User: A phenylalanine sits amid the helices of this site, on a RelE/ParE family type II toxin from the Terrabacteria group. How does a nanobody engage it?
Target: MIVPKSVARDLKKLPRGDIARLFGTLESLASDPRPPGCVKLKTKDLGEYRVRVGSYRILYDIDDGELAVAIIAVKRRAEDTYKK
Starting nanobody: QVQLVESGGGLVQAGGSLRLSCAASGSGFIIDFTGWYRQAPGKQRDFLAVIDSSGGTDYADSVKGRFTISRDNAKNTAYLQMNSLKVEDTAVYYCAALIDSDGYQFYWGQGTQVTVSS

Predicted starting complex, target first:
């Protein structure tokens, strides 16, 4: 699985255990893009879907036609809530 | 380009031990970390352990004290020593690596079955 350069750059700043847990979820999304606990967002300005992983959330789009997932961002939950 | 191949899975009685190996092959890459995961039928793939390029490790609470991740940098191989195995450890075990080559990419192995019988 390939992630955008901007997402990869942000991931490099995280502890290795957090990266590993996030990547486990990212790979699961490739095979099951609508897992239990995913949330469809009302607007698409930050992505169509969100899934929570510990203190992070993954924002992504689903392409059902290509059976593919496009990762948009990985964000720390508390920080994003305050800054929106 | 990069291949991860797991080995060492099989059938073992509860209380027993297994050592899994994850060999990385290919050229022109740097492995940032290697992790072990497992997936039981009908469940999500679970994180177990990770080791980074400096030897730092982290473990899921469910396996702390029983599983040990290690690495042989000369062979580009990571290991998962699994002790005190329980029936609930039955799953397909996957290794994965975060590799910096032309951007960061996360590669998975094909998986190796571990079956723990009572």
């Amino acid at each position: 699985m390939i992630v955008p350069k901007s997402v990869a750059r942000d991931l490099k700043k995280l502890p290795r255990g957090d990266i590993a847990r996030l990547f486990g979820t990212l790979e699961s999304l490739a095979s099951d893009p609508r897992p239990p606990g995913c949330v469809k967002l009302k607007t698409k300005d930050l992505g169509e879907y969100r899934v929570r992983v510990g203190s992070y959330r993954i924002l992504y789009d689903i392409d059902d036609g290509e059976l593919a997932v496009a990762i948009i961002a990985v964000k720390r939950r508390a920080e994003d809530t305050y800054k929106k | 380009q990069v291949q991860l191949v797991e080995s060492g899975g099989g059938l073992v009685q509860a209380g027993g031990s297994l050592r899994l190996s994850c060999a990385a092959s290919g050229s022109g890459f740097i492995i940032d970390f290697t992790g072990w995961y497992r997936q039981a039928p009908g469940k999500q793939r679970d994180f177990l352990a990770v080791i980074d390029s400096s030897g730092g490790t982290d473990y899921a609470d469910s396996v702390k004290g029983r599983f040990t991740i290690s690495r042989d940098n000369a062979k580009n191989t990571a290991y998962l020593q699994m002790n005190s195995l329980k029936v609930e450890d039955t799953a397909v075990y996957y290794c994965a690596a975060l590799i910096d080559s032309d951007g960061y990419q996360f590669y998975w192995g094909q998986g190796t079955q571990v079956t723990v019988s009572s």

Reply: That is the target's Phe23, which meets the binder's Leu98 and Phe106. Nearby, target Ile19 and Ala20 offer nonpolar surface, flanked by the basic Lys12, Arg16 and Arg21. Numbering is sequential along each chain, not by an antibody scheme. All structures and binding outcomes here are computed, not measured.

User: Mutations are in the binder, and each round is compared with the incumbent, the best design so far. What does Y104W do in CDR3?

Reply: It is predicted to be advantageous and becomes the incumbent. Tyr104 rests on the target's Ala8 and Lys12. Tryptophan also reaches Leu11 and Ile19, so its larger ring probably buries more nonpolar surface.

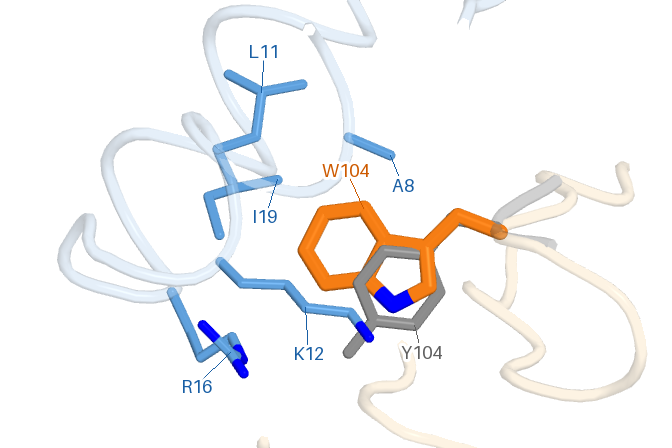
Y104W beside target Ala8, Leu11, Lys12 and Ile19, with the old side chain gray, the new orange and target residues blue. Dashes in these pictures mark polar contacts in a single prediction; the text counts only contacts that most of the models share.

User: What about F33N/D58L/W104F?

Reply: This is predicted to be severely damaging, and the complex cannot be placed reliably. It removes CDR1's ring from target Ile19 and Ala20, removes CDR2's salt bridge to target Arg21 and shrinks Trp104. Any of these could matter.

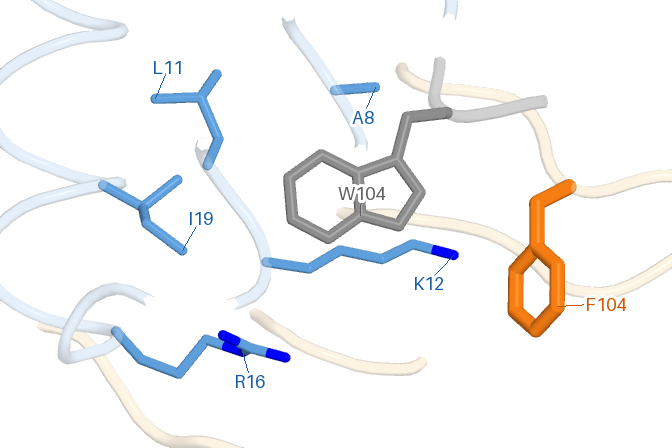
W104F laid onto the earlier pose, near target Leu11 and Ile19.

User: And F33Y/D100N/W104Y?

Reply: The prediction is damaging, again with an uncertain arrangement. Asparagine lacks the charge for Asp100's salt bridge to target Lys12, and position 104 reverts, but the effects cannot be separated.

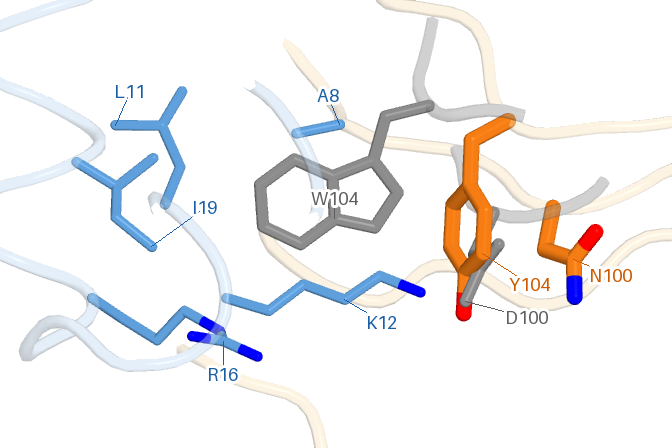
W104Y/D100N laid onto the earlier pose, near target Ala8 and Lys12.

User: How does Y59R/W104L/F106W fare?

Reply: It too is predicted to be damaging. Position 59 in CDR2 loses its backbone hydrogen bond to target Arg21, and Leu104 falls short of target Leu11 and Ile19. Trp106 still meets Phe23, so the lost contacts are plausible causes.

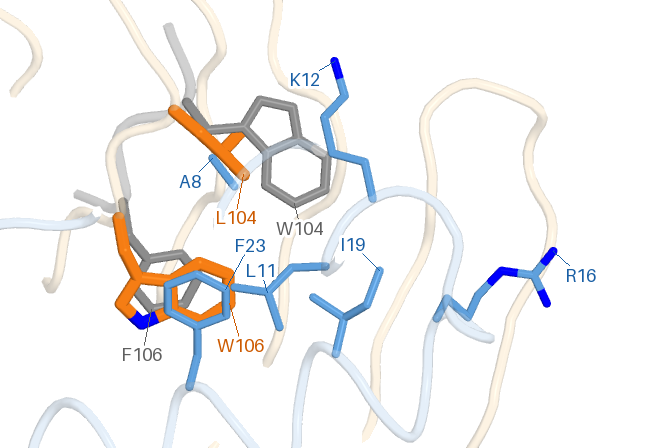
W104L/F106W with target Ala8, Lys12 and Phe23.

User: What does F33Y do alone?

Reply: On this incumbent, it is predicted to be damaging. The ring keeps the target's Arg16 and Ile19 but leaves Ala20, while Arg16's salt bridge passes from binder Asp32 to Asp52. The hydroxyl may fit poorly in this pose.

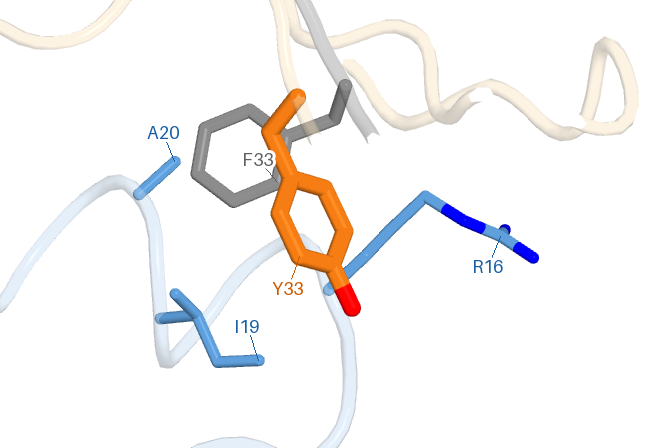
F33Y with target Arg16, Ile19 and Ala20.

User: And D52E in CDR2?

Reply: That mutation is predicted to be tolerated, with no real change, and is not kept. Both acids lie against target Arg16, so the extra length seems to add little.

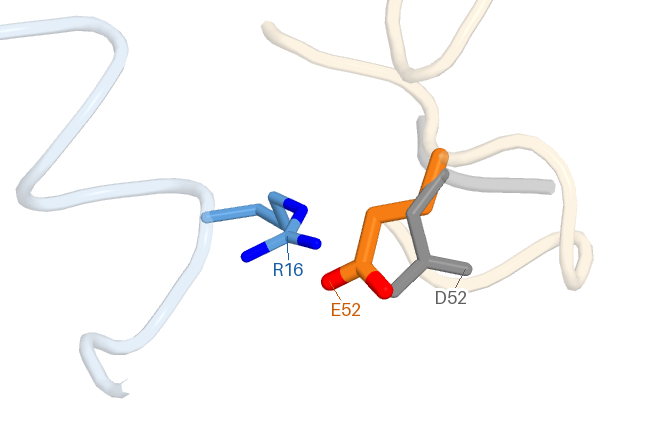
D52E beside target Arg16.

User: What about V50Y/D52S/Y59L?

Reply: The trio is predicted to be severely damaging and yields no dependable structure. Tyrosine may crowd target Ala20, where Val50 fits, while serine removes an acid beside Arg16. Tyr59, which bonds to target Arg21, changes too.

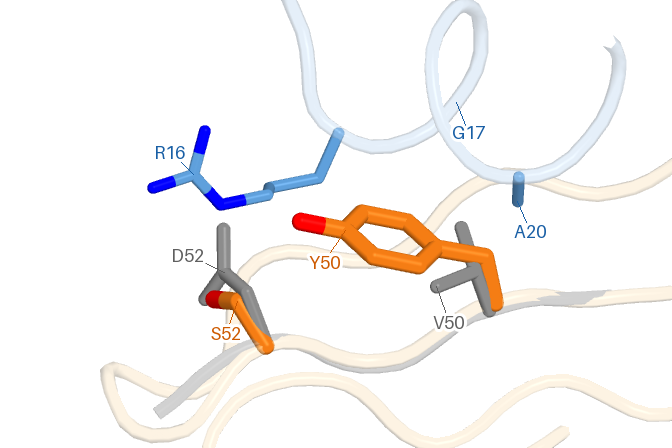
V50Y/D52S laid onto the earlier pose, near target Arg16 and Ala20.

User: And D52S/D58E/D100A?

Reply: Also severely damaging in the prediction, with the docking unresolved. The acids facing target Arg16 and Lys12 vanish, and the one paired with Arg21 lengthens. Poorer charge matching is a reasonable guess.

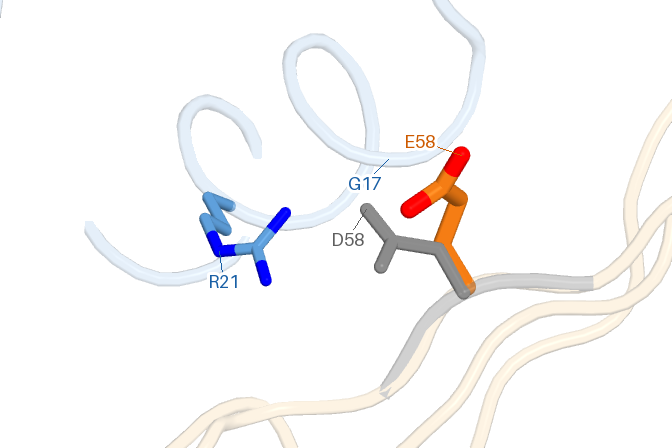
D58E laid onto the earlier pose, near target Gly17 and Arg21.

User: What happens with D32L/W104Y/F106L?

Reply: This is predicted to be advantageous and becomes the incumbent, with a shifted pose. Tyr104 gives up target Leu11 and Ile19 but lies along Val3, Lys5 and Ala8, pairs backbones with Val3 and hydrogen-bonds to Lys12. Leu106 keeps target Phe23, adds Leu26 and bonds to Met1's backbone.

Leu32 only grazes target Lys12, and binder Asp52 takes over its position's salt bridge to Arg16. Binder Phe33 moves off Arg16 and Ala20 onto Phe23. The backbone pairing may anchor CDR3, but no single mutation can be credited.

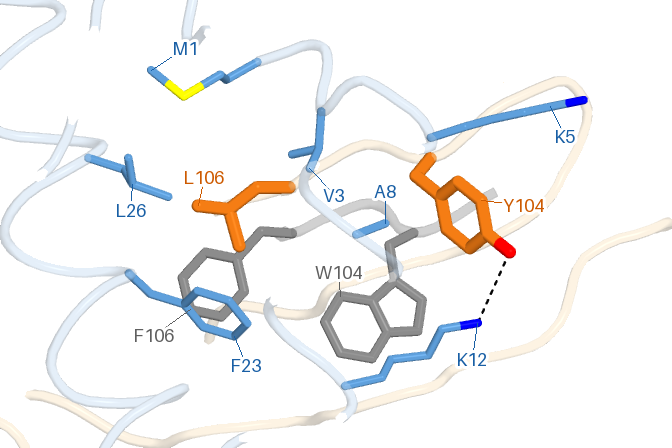
W104Y/F106L with target Met1, Val3, Lys12, Phe23 and Leu26.

User: What about D52N?

Reply: It is predicted to be severely damaging, leaving no trustworthy pose. Asparagine is about aspartate's size but uncharged, which suggests that the salt bridge to target Arg16 is important in this arrangement.

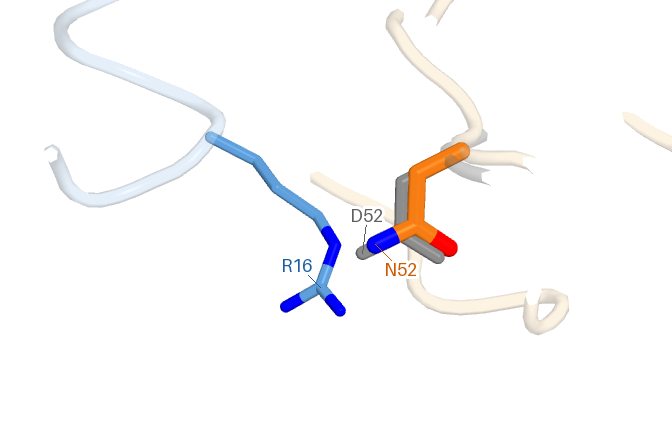
D52N beside target Arg16.

User: And F33W?

Reply: Tryptophan here is predicted to be severely damaging, and the placement becomes uncertain. Phe33 sits against target Ile19 and Phe23, where a double ring may be too bulky.

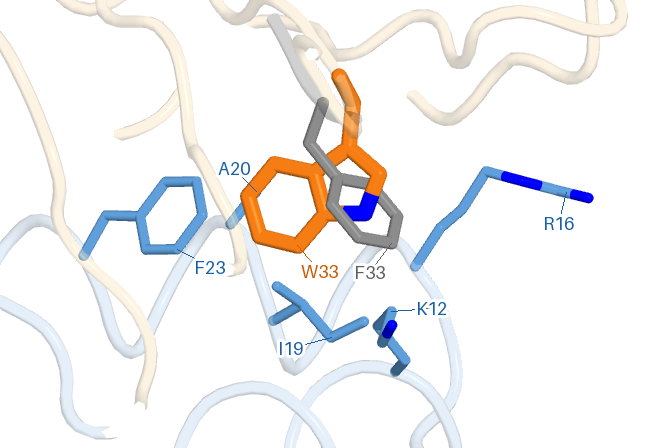
F33W laid onto the earlier pose, near target Ile19 and Phe23.

User: How about F33Y/D102G/Q105I?

Reply: The combination is predicted to be advantageous and is the new incumbent. Tyr33 keeps target Ile19 and Phe23. In CDR3, position 102 has no lasting contact before or after, while 105 trades packing on target Ile2 for a light touch on Met1 and Val3. These contacts do not explain the gain. F33Y's earlier setback may reflect the different pose, or its companions may compensate here.

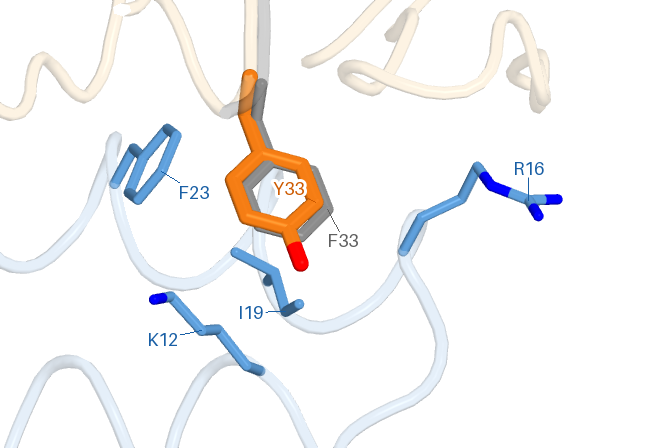
F33Y with target Lys12, Arg16, Ile19 and Phe23.

User: What does D100Y do?

Reply: It is predicted to be tolerated, making little difference, and the incumbent stays. Asp100 no longer pairs with target Lys12, and tyrosine finds no steady partner either.

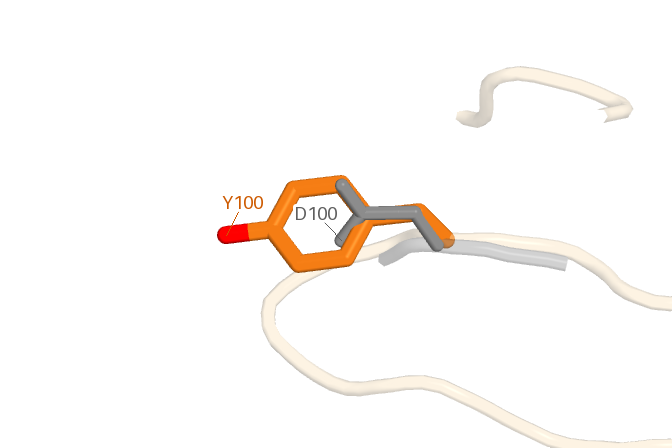
D100Y, with no target residue close enough to draw.

User: And G28N/S53G/S54G?

Reply: These are likewise predicted to be tolerated, with no gain, and are not kept. The positions, in CDR1 and CDR2, make no sustained contact with the target in either form.

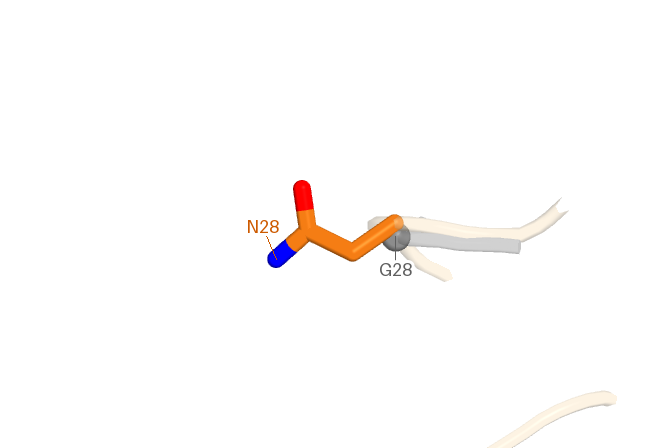
G28N, with no target residue close enough to draw.

User: What about Y33F/L98M/Y104E?

Reply: This set is predicted to be severely damaging, without a credible complex. Glutamate removes the ring lying along target Val3, Lys5 and Ala8, a plausible cause. However, Leu98's fit against target Val3 and Phe23 may also suffer, and position 33 loses its hydroxyl.

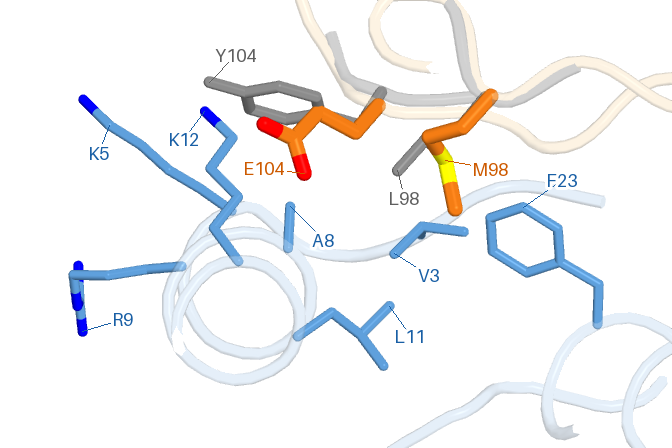
Y104E/L98M laid onto the earlier pose, near target Val3, Ala8 and Phe23.

User: And L32N/Y33L/V50A?

Reply: Overall, it is predicted to be damaging despite new contacts. Asn32 hydrogen-bonds to target Lys12, and Leu33 adds Arg16 and Ala20 to Ile19 and Phe23. Ala50, though, scarcely reaches target Arg16 and Ala20, which valine covers. Losing that filling or the aromatic ring may outweigh the additions.

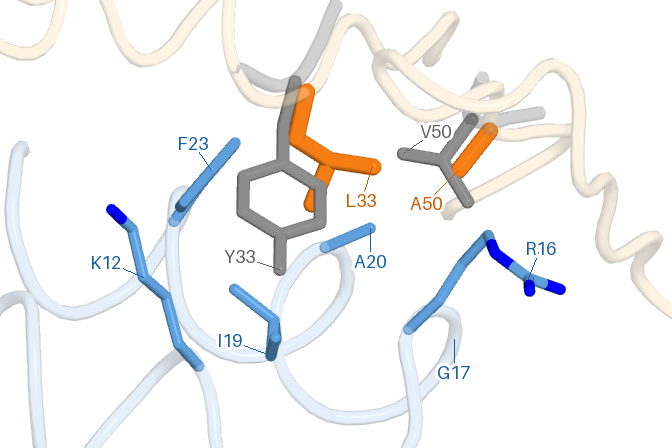
Y33L/V50A with target Arg16, Ile19, Ala20 and Phe23.

User: How does Y33M/G56S/D58S fare?

Reply: The prediction is severely damaging. Met33 meets target Arg16 and Ile19 but misses Phe23. In CDR2, Ser56 moves against Arg16, while Ser58 nearly loses Arg16 and Gly17. Binder Thr57's backbone bond to Arg16 and Leu106's contact with target Leu26 also disappear, suggesting a broadly loosened interface.

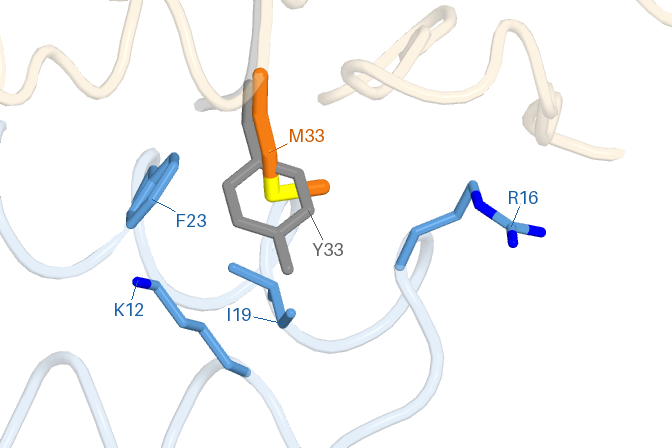
Y33M with target Arg16, Ile19 and Phe23.

User: Which design is best overall?

Reply: The one carrying D32L/F33Y/D102G/Q105I/F106L, with position 104 back at tyrosine. It is predicted to be far better than the start, with moderate confidence in its interface.
Final nanobody: QVQLVESGGGLVQAGGSLRLSCAASGSGFIILYTGWYRQAPGKQRDFLAVIDSSGGTDYADSVKGRFTISRDNAKNTAYLQMNSLKVEDTAVYYCAALIDSGGYILYWGQGTQVTVSS

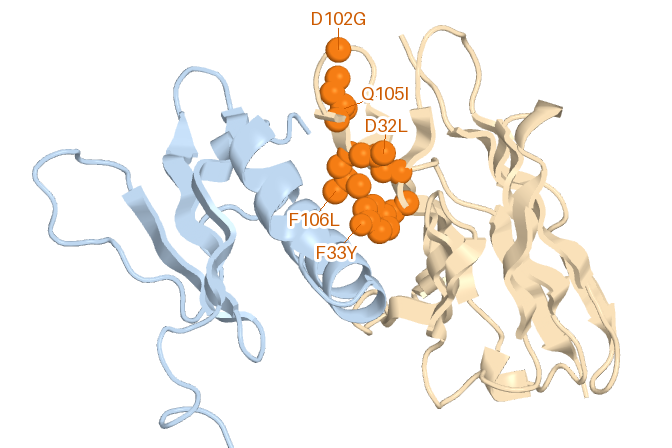
The whole final complex, target pale blue and binder pale orange, with side chains that differ from the start as orange spheres.

User: What does this target want from a binder?

Reply: The predictions favor nonpolar cover for the target's Ile19, Ala20 and Phe23. Binder position 33 suits a single aromatic ring, supported by Val50, Leu98, Leu106 and the framework's Tyr37, Phe47 and Trp108. They also favor an acid at binder 52 facing target Arg16, with Thr57 and Asp58 alongside. In the final pose, Tyr104 and Leu106 pair with the target's N-terminal backbone, and Tyr104 also bonds to Lys12.

The clearest things to avoid are neutralizing Asp52 and putting tryptophan at 33. Resizing Val50, replacing Asp58 and putting an acid at 104 look unfavorable too, though these appear only in combinations. Binder positions 28, 53, 54 and 100 seem permissive in the final pose, and a preference seen in one pose may not hold in another.